Engineer: The site on this Trichinella globin domain-containing protein is a helical surface where greasy side chains lie among charged and polar ones. How does a nanobody cover the first kind without stranding the second?

The target sequence: MGVHFSRNIPAGKYFQLSRLNNAEKECCNAEEQKPITLVLNPKEVILTRNVWAALKEKHQHLVGMEIFRQIFTRRPDLKSLFGVSALDTEMALNSTRLHRHTMIFQDVIDILMVNISNVNVNIADSLIDLGAQHWVLTKRGFDPAYWLIFGDVLFDLVENVTRKLPSRKRSANAWRKTIAFMLDCMQIGYLKGLQCYAAEQ

The starting nanobody: QVQLVESGGGLVQAGGSLRLSCAASGIRSSLSKMAWYRQDPGKQRALVARITLLEGEEYDDSVKGRFTISRDNAKNTVHLQMNSLKPEDTAVYYCNAKLLLSTVDYWGQGTQVTVSS

The predicted pose of the binder on its target:
Amino acid sequence: MGVHFSRNIPAGKYFQLSRLNNAEKECCNAEEQKPITLVLNPKEVILTRNVWAALKEKHQHLVGMEIFRQIFTRRPDLKSLFGVSALDTEMALNSTRLHRHTMIFQDVIDILMVNISNVNVNIADSLIDLGAQHWVLTKRGFDPAYWLIFGDVLFDLVENVTRKLPSRKRSANAWRKTIAFMLDCMQIGYLKGLQCYAAEQ
Amino acid sequence: QVQLVESGGGLVQAGGSLRLSCAASGIRSSLSKMAWYRQDPGKQRALVARITLLEGEEYDDSVKGRFTISRDNAKNTVHLQMNSLKPEDTAVYYCNAKLLLSTVDYWGQGTQVTVSS
Repeated sequence: MGVHFSRNIPAGKYFQLSRLNNAEKECCNAEEQKPITLVLNPKEVILTRNVWAALKEKHQHLVGMEIFRQIFTRRPDLKSLFGVSALDTEMALNSTRLHRHTMIFQDVIDILMVNISNVNVNIADSLIDLGAQHWVLTKRGFDPAYWLIFGDVLFDLVENVTRKLPSRKRSANAWRKTIAFMLDCMQIGYLKGLQCYAAEQ
Repeated sequence: QVQLVESGGGLVQAGGSLRLSCAASGIRSSLSKMAWYRQDPGKQRALVARITLLEGEEYDDSVKGRFTISRDNAKNTVHLQMNSLKPEDTAVYYCNAKLLLSTVDYWGQGTQVTVSS
């Protein structure tokens, strides 16, 4: 069975999906893949957590919903992944399935912030596993390229909430590294899911 | 304090059916995976079925087509529908759960399933 894993995914505004663009090399090597290392000094750790707290405060602890609102502004067609294409955005966001997904997305970041000093040890494998879980959604039209949109939206929100802070540039840099780490783990996981599925065929 | 409580085990004749349920309480975040394991005397626990947050399902080969795992996310409950039971399915069945982005496994007390000839 011929499966084409390699893709030509254009870079987003802030991020790129390098592993998916090299998927043939990554999949053909049965060797262990490791995510990039997230390196944050103690001040960056504090800033990263504080920005997330500020985002949650600004959006009444519904940051996940705001992320998806922004995604659907850019890509209204993605509502189809949740079976809510017929609904306007606000009704879609309050549908049971989509609302639950937005809160899970927020929970992922909440947990990441709790563990931010130790993500390379405590969190990386679990994020990789979460990425692998998404492979089952391909039959519903999920494309891992959509993670670029999530990354870009999240970074835009970070820049918006920090715009007037003296720590703006350092906060943005810390969050750029954090989002890149998340995206890298998810890509590794998705490729492992594809390998496991192909092996079972 | 996460607690898993199994129910639905018991004695059934070969060819019969049972439905195992496991309710999780003390959960502050979503469950990444929920699973059923079995343990035979003197052996390690073995995976029977697993279901992920995104509803991917995994089954041991010996139960494919006979057992169905499902989860009710609103109630944090996992079920194992066990059809066409065989004496070989006799074991203690354990519920297992893993929290979102956690490496820690949680286990229930186990429930006995006995399938008579």

Analyst: That depends on individual side chains. Every structure and binding effect here is inferred by computation, not observed. Numbering runs sequentially along each chain, without an antibody scheme.

Engineer: Does the binder attach better after S30Q in CDR1?

Analyst: No, it is predicted to attach less well than the start, which remains the running best. Binder S30 only grazes target R100, I104 and D107. Glutamine rests against I104, but binder S32 loses its hydrogen bond to target Q133 while binder L54 gains a backbone one. That trade may be unfavorable.

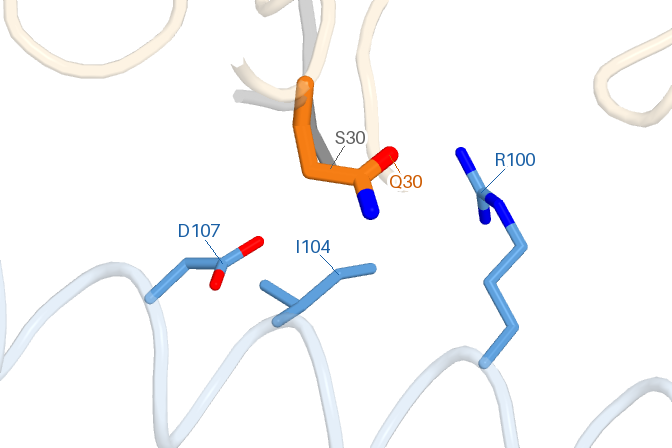
S30Q beside target R100, I104 and D107, with the old side chain gray, the new one orange and target residues blue. In every panel, a dashed line is a polar contact in that particular model; some don't hold up in repeat predictions, and the text doesn't count them.

Engineer: Is the variant with L53I in CDR2 and L101T in CDR3 better, worse or the same?

Analyst: Worse in the prediction, so it is dropped. Binder L53 lies against target I104, and binder L101 against target V108, I111, I123, S126 and L127. The variant has no reliable placement. Short, polar threonine probably suits that greasy patch poorly, though the mutations are not separated.

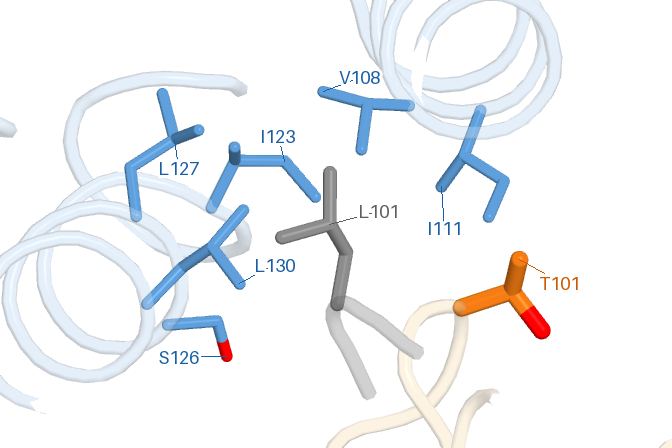
L101T laid onto the earlier pose, with target V108, I111, I123 and L127.

Engineer: Does L53Y with T103S give the target a stronger partner?

Analyst: No, a far weaker one is predicted, and neither mutation stays. Binder T103 in CDR3 only brushes target N122 and S126, whereas binder L53 both meets target I104 and makes a backbone hydrogen bond to Q133. Tyrosine may be too bulky there, but the pose is too uncertain to tell.

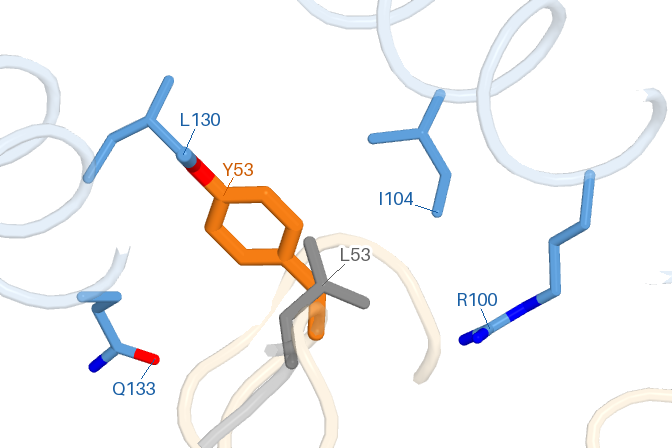
L53Y with target R100, I104, L130 and Q133.

Engineer: Does S32T with L101I do anything to binding?

Analyst: Yes, it greatly weakens predicted binding, so the start stands. Binder S32 hydrogen-bonds to target Q133, and binder L101 covers the greasy patch. Both replacements branch right next to the backbone, which could disturb either fit, but no dependable pose shows how.

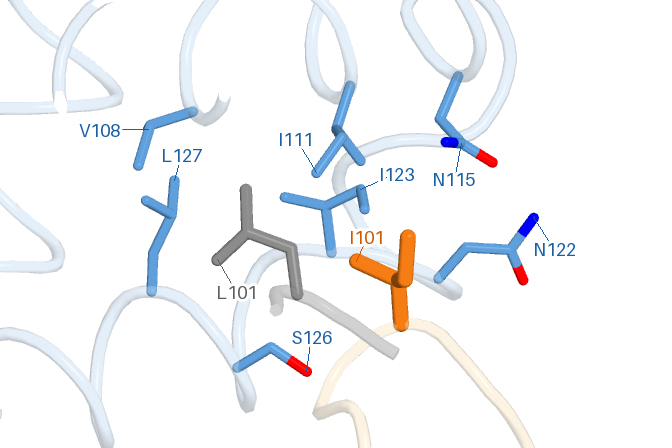
L101I laid onto the earlier pose, with target V108, I111, I123 and L127.

Engineer: With G56H in CDR2, does it bind more tightly or more loosely?

Analyst: More tightly, as modelled, and this becomes the running best. Glycine has no side chain and hardly reaches target V136. Histidine sets a ring against both W135 and V136, plausibly burying more surface. Binder S30 and framework N73 gain hydrogen bonds to target D107 and R100 respectively, and binder L100 reaches target I104, although binder S32 loses its bond to Q133.

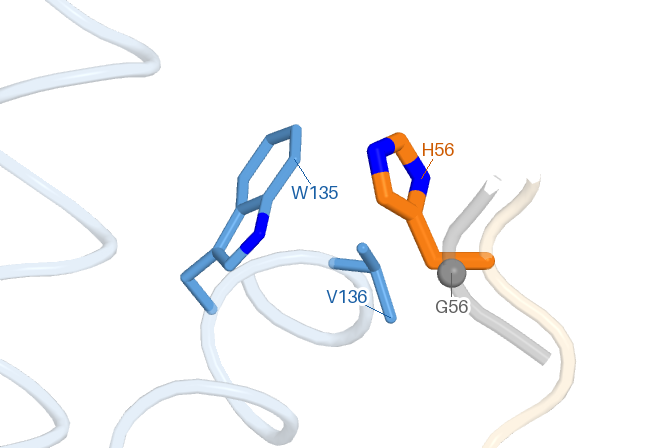
G56H with target W135 and V136.

Engineer: From there, does it attach better after S30Q and L53I together?

Analyst: Yes, it is predicted to attach better, and both carry forward. Binder Q30 keeps serine's hydrogen bond to target D107 and also presses against I104 and D107. Binder I53 keeps leucine's contacts with target I104 and Q133, adding a backbone hydrogen bond to R100. Each appeared in an earlier losing variant, so context seems to matter, and neither can take sole credit.

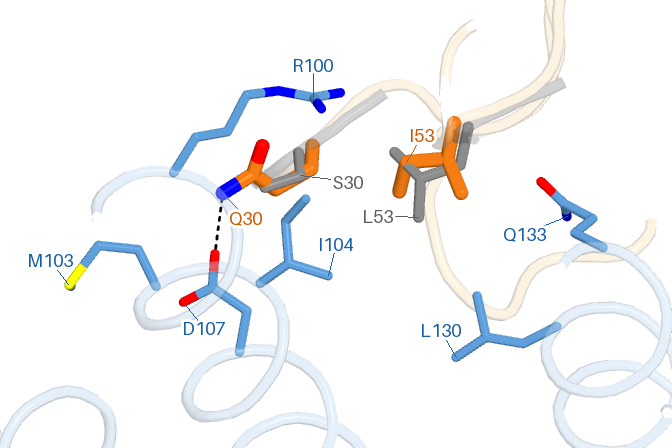
L53I and S30Q with target R100, I104, D107 and Q133.

Engineer: Is S32R better, worse or the same?

Analyst: Far worse by prediction, and it is discarded. In the running best, binder S32 again hydrogen-bonds to target Q133. With arginine, the binder cannot be placed convincingly. A long, positive side chain may fit badly beside binder K33, which is also positive.

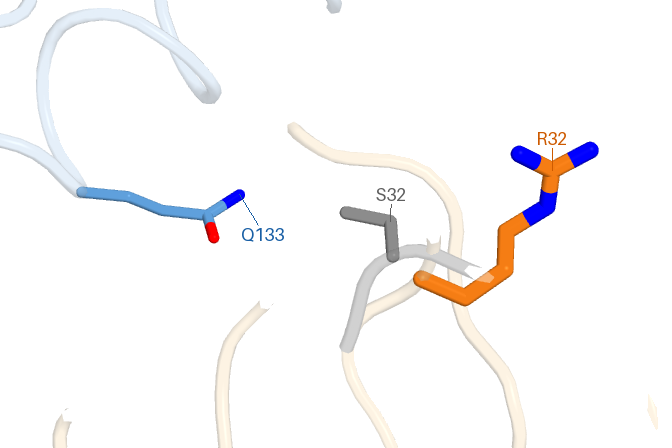
S32R laid onto the earlier pose, with target Q133.

Engineer: Does H56G give the target a stronger partner?

Analyst: No, the computed partner is far weaker, so histidine stays. Binder H56 lies against target W135 and V136 and here hydrogen-bonds to Q201. Glycine retains only a faint touch on V136. Target Q133 also loses its contact with binder K33 and its bond to binder I53, though it gains contact with binder L54. Adding and removing the ring both point to its value.

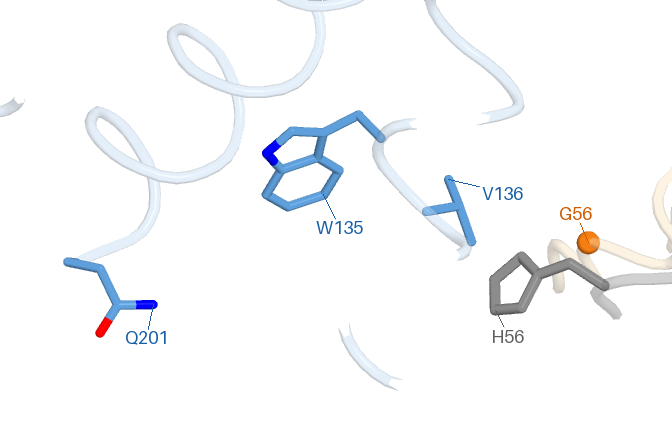
H56G with target W135, V136 and Q201.

Engineer: Does S29T in CDR1 do anything?

Analyst: Not really, it is predicted to be neutral and is not kept. Binder S29 has no lasting target contact, and threonine merely skims target D107 and I111. One more methyl at the rim probably buries too little to matter.

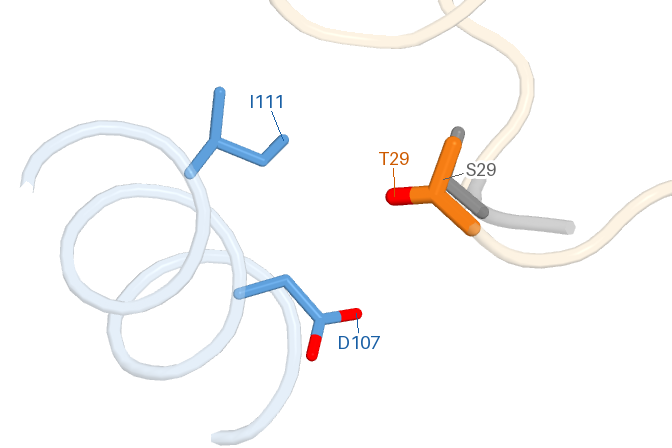
S29T with target D107 and I111.

Engineer: With I53L and E58I, both in CDR2, is binding tighter or looser?

Analyst: Looser in the model, so the running best holds. Leucine makes the same contacts as isoleucine with target R100, I104 and Q133, and binder position 58 stays clear of the target either way. Binder H56 loses target W135 while binder L54 gains Q133, hinting at a loop shift. The mutated residues' own contacts do not explain the result.

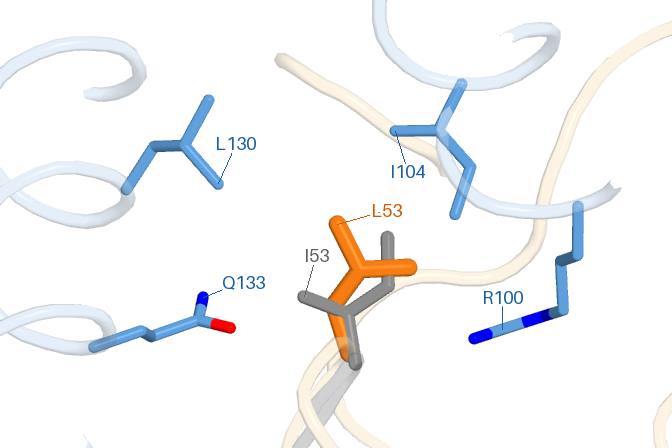
I53L with target R100, I104, L130 and Q133.

Engineer: Does it attach better after Q30S and S32D?

Analyst: Yes, better attachment is predicted, making this the running best. Binder S30 gives up glutamine's packing against target I104 and D107 but hydrogen-bonds to D107 through both backbone and side chain. Binder D32 keeps the bond to target Q133, despite sitting near the like charge of target D129. Binder K33, which forms a salt bridge with D129, may soften that repulsion. Binder L54 and L100 also gain contact with target Q133 and L130 respectively. The gain belongs to the pair.

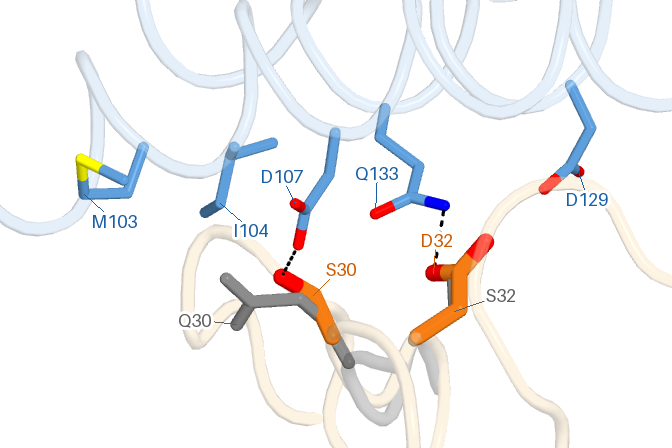
Q30S and S32D with target I104, D107, D129 and Q133.

Engineer: Is L100Y in CDR3 better, worse or the same?

Analyst: Far worse, the prediction says, so leucine stays. Binder L100 nestles among target D107, V108, I111 and L130. Tyrosine leaves no trustworthy pose, perhaps because a rigid ring with a polar tip cannot fit where a compact, greasy side chain does.

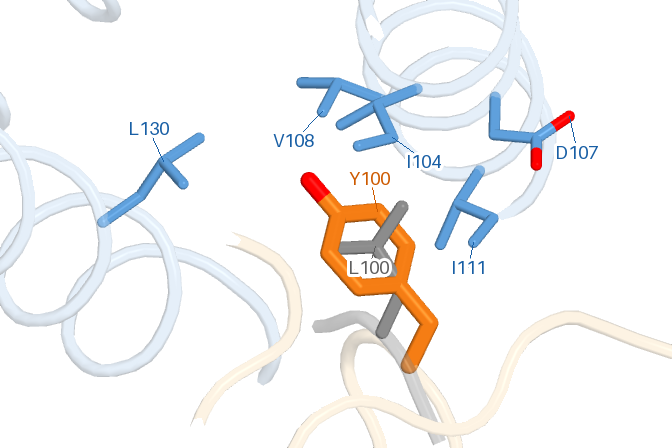
L100Y with target D107, V108, I111 and L130.

Engineer: Does S30F with L101V give the target a stronger partner?

Analyst: No, a weaker one is expected, and it is set aside. Binder F30 spreads over target R100, M103, I104 and D107 but forfeits serine's hydrogen bonds to D107, where binder S29 now bonds instead. Binder V101 no longer reaches target L127. Around target Q133, binder T52 and L54 gain hydrogen bonds, while binder I53 loses its bond and K33 its contact. Either mutation could carry the cost.

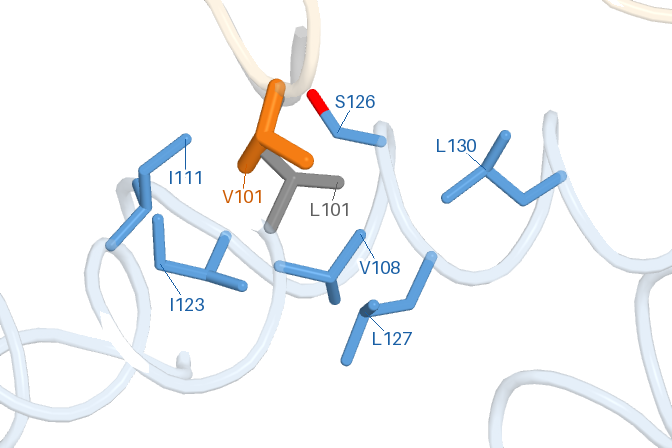
L101V with target V108, I111, I123 and L127.

Engineer: Does H56R with L100N do anything to binding?

Analyst: Yes, it sharply weakens modelled binding, and both are rejected. Arginine replaces the binder ring lying on target W135 and V136, and asparagine puts a polar amide where leucine meets target V108, I111 and L130. Both could spoil nonpolar contact, but the pose is unresolved and the blame cannot be divided.

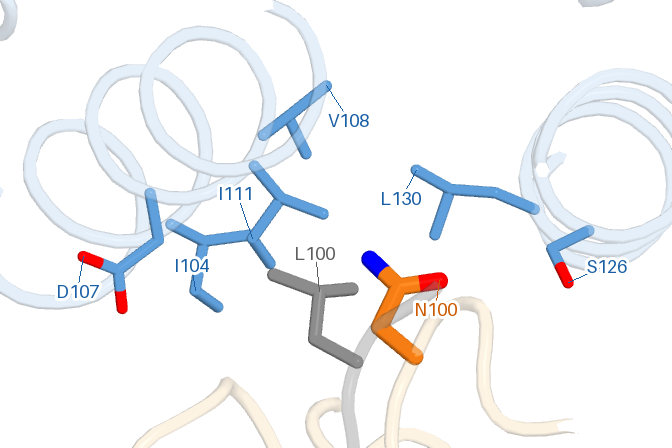
L100N laid onto the earlier pose, with target D107, V108, I111 and L130.

Engineer: With T52S in CDR2 and L101Y, is binding tighter or looser?

Analyst: Much looser by prediction, leaving the running best unchanged. Binder T52 leans on target Q133, and serine lacks its methyl. Tyrosine may overfill the patch that binder L101 occupies. With no credible placement, both explanations remain guesses.

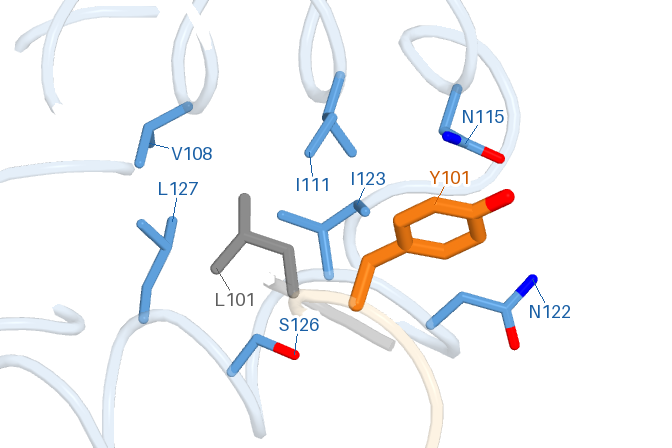
L101Y with target V108, I111, I123 and L127.

Engineer: Does it attach better after L101V alone?

Analyst: No, it is predicted to attach far less well, so leucine stays. Valine keeps target V108, I111, I123 and S126 but falls short of L127. Binder S30 loses its backbone bond to target D107. At target Q133, binder I53 and K33 lose their hold while binder T52 gains a hydrogen bond. Leucine's reach and shape seem to matter beyond greasiness. The milder loss with S30F present suggests phenylalanine partly compensated.

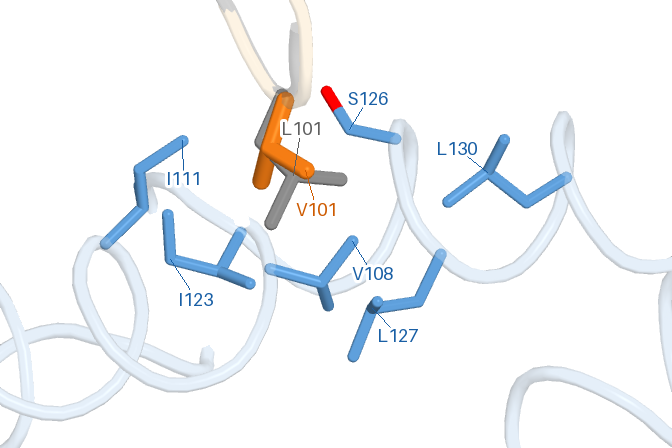
L101V with target V108, I111, I123, S126 and L127.

Engineer: Which design comes out best overall?

Analyst: The one carrying S32D, L53I and G56H, with position 30 back to serine. It is predicted to bind far better than the start, with a confidently modelled interface.

Its sequence: QVQLVESGGGLVQAGGSLRLSCAASGIRSSLDKMAWYRQDPGKQRALVARITILEHEEYDDSVKGRFTISRDNAKNTVHLQMNSLKPEDTAVYYCNAKLLLSTVDYWGQGTQVTVSS

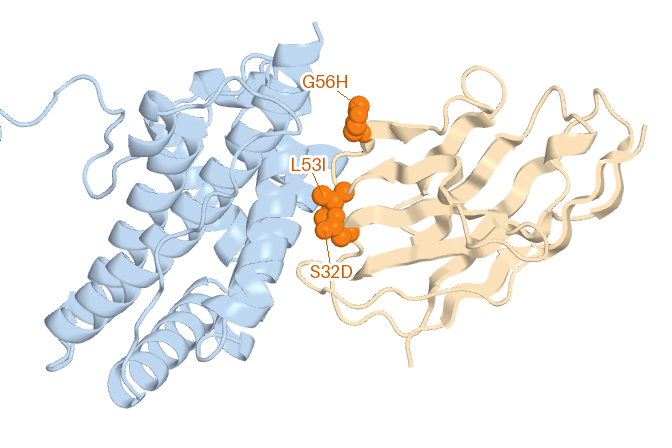
The whole final complex, target pale blue and binder pale orange, with side chains that differ from the start as orange spheres.

Engineer: So what does this target want from a binder?

Analyst: The predictions favor leucines at binder 100 and 101 over the greasy patch of target V108, I111, I123, L127 and L130. In CDR2 they favor histidine at 56 against target W135 and V136, and isoleucine at 53 against I104, with binder L54 covering target H134 and L137.

Around these, the favored design matches polar groups. Binder S30 bonds to target D107, binder D32 to target Q133, and binder K33 to target D129. Binder E55 and N73 engage target R100, despite binder R71's like charge nearby. The support for I53, S30 and D32 comes from paired mutations.

The predictions disfavor glycine at binder 56, arginine at 32, tyrosine at 100 and valine at 101. Every variant that replaces either CDR3 leucine fares worse, though most carry a second mutation.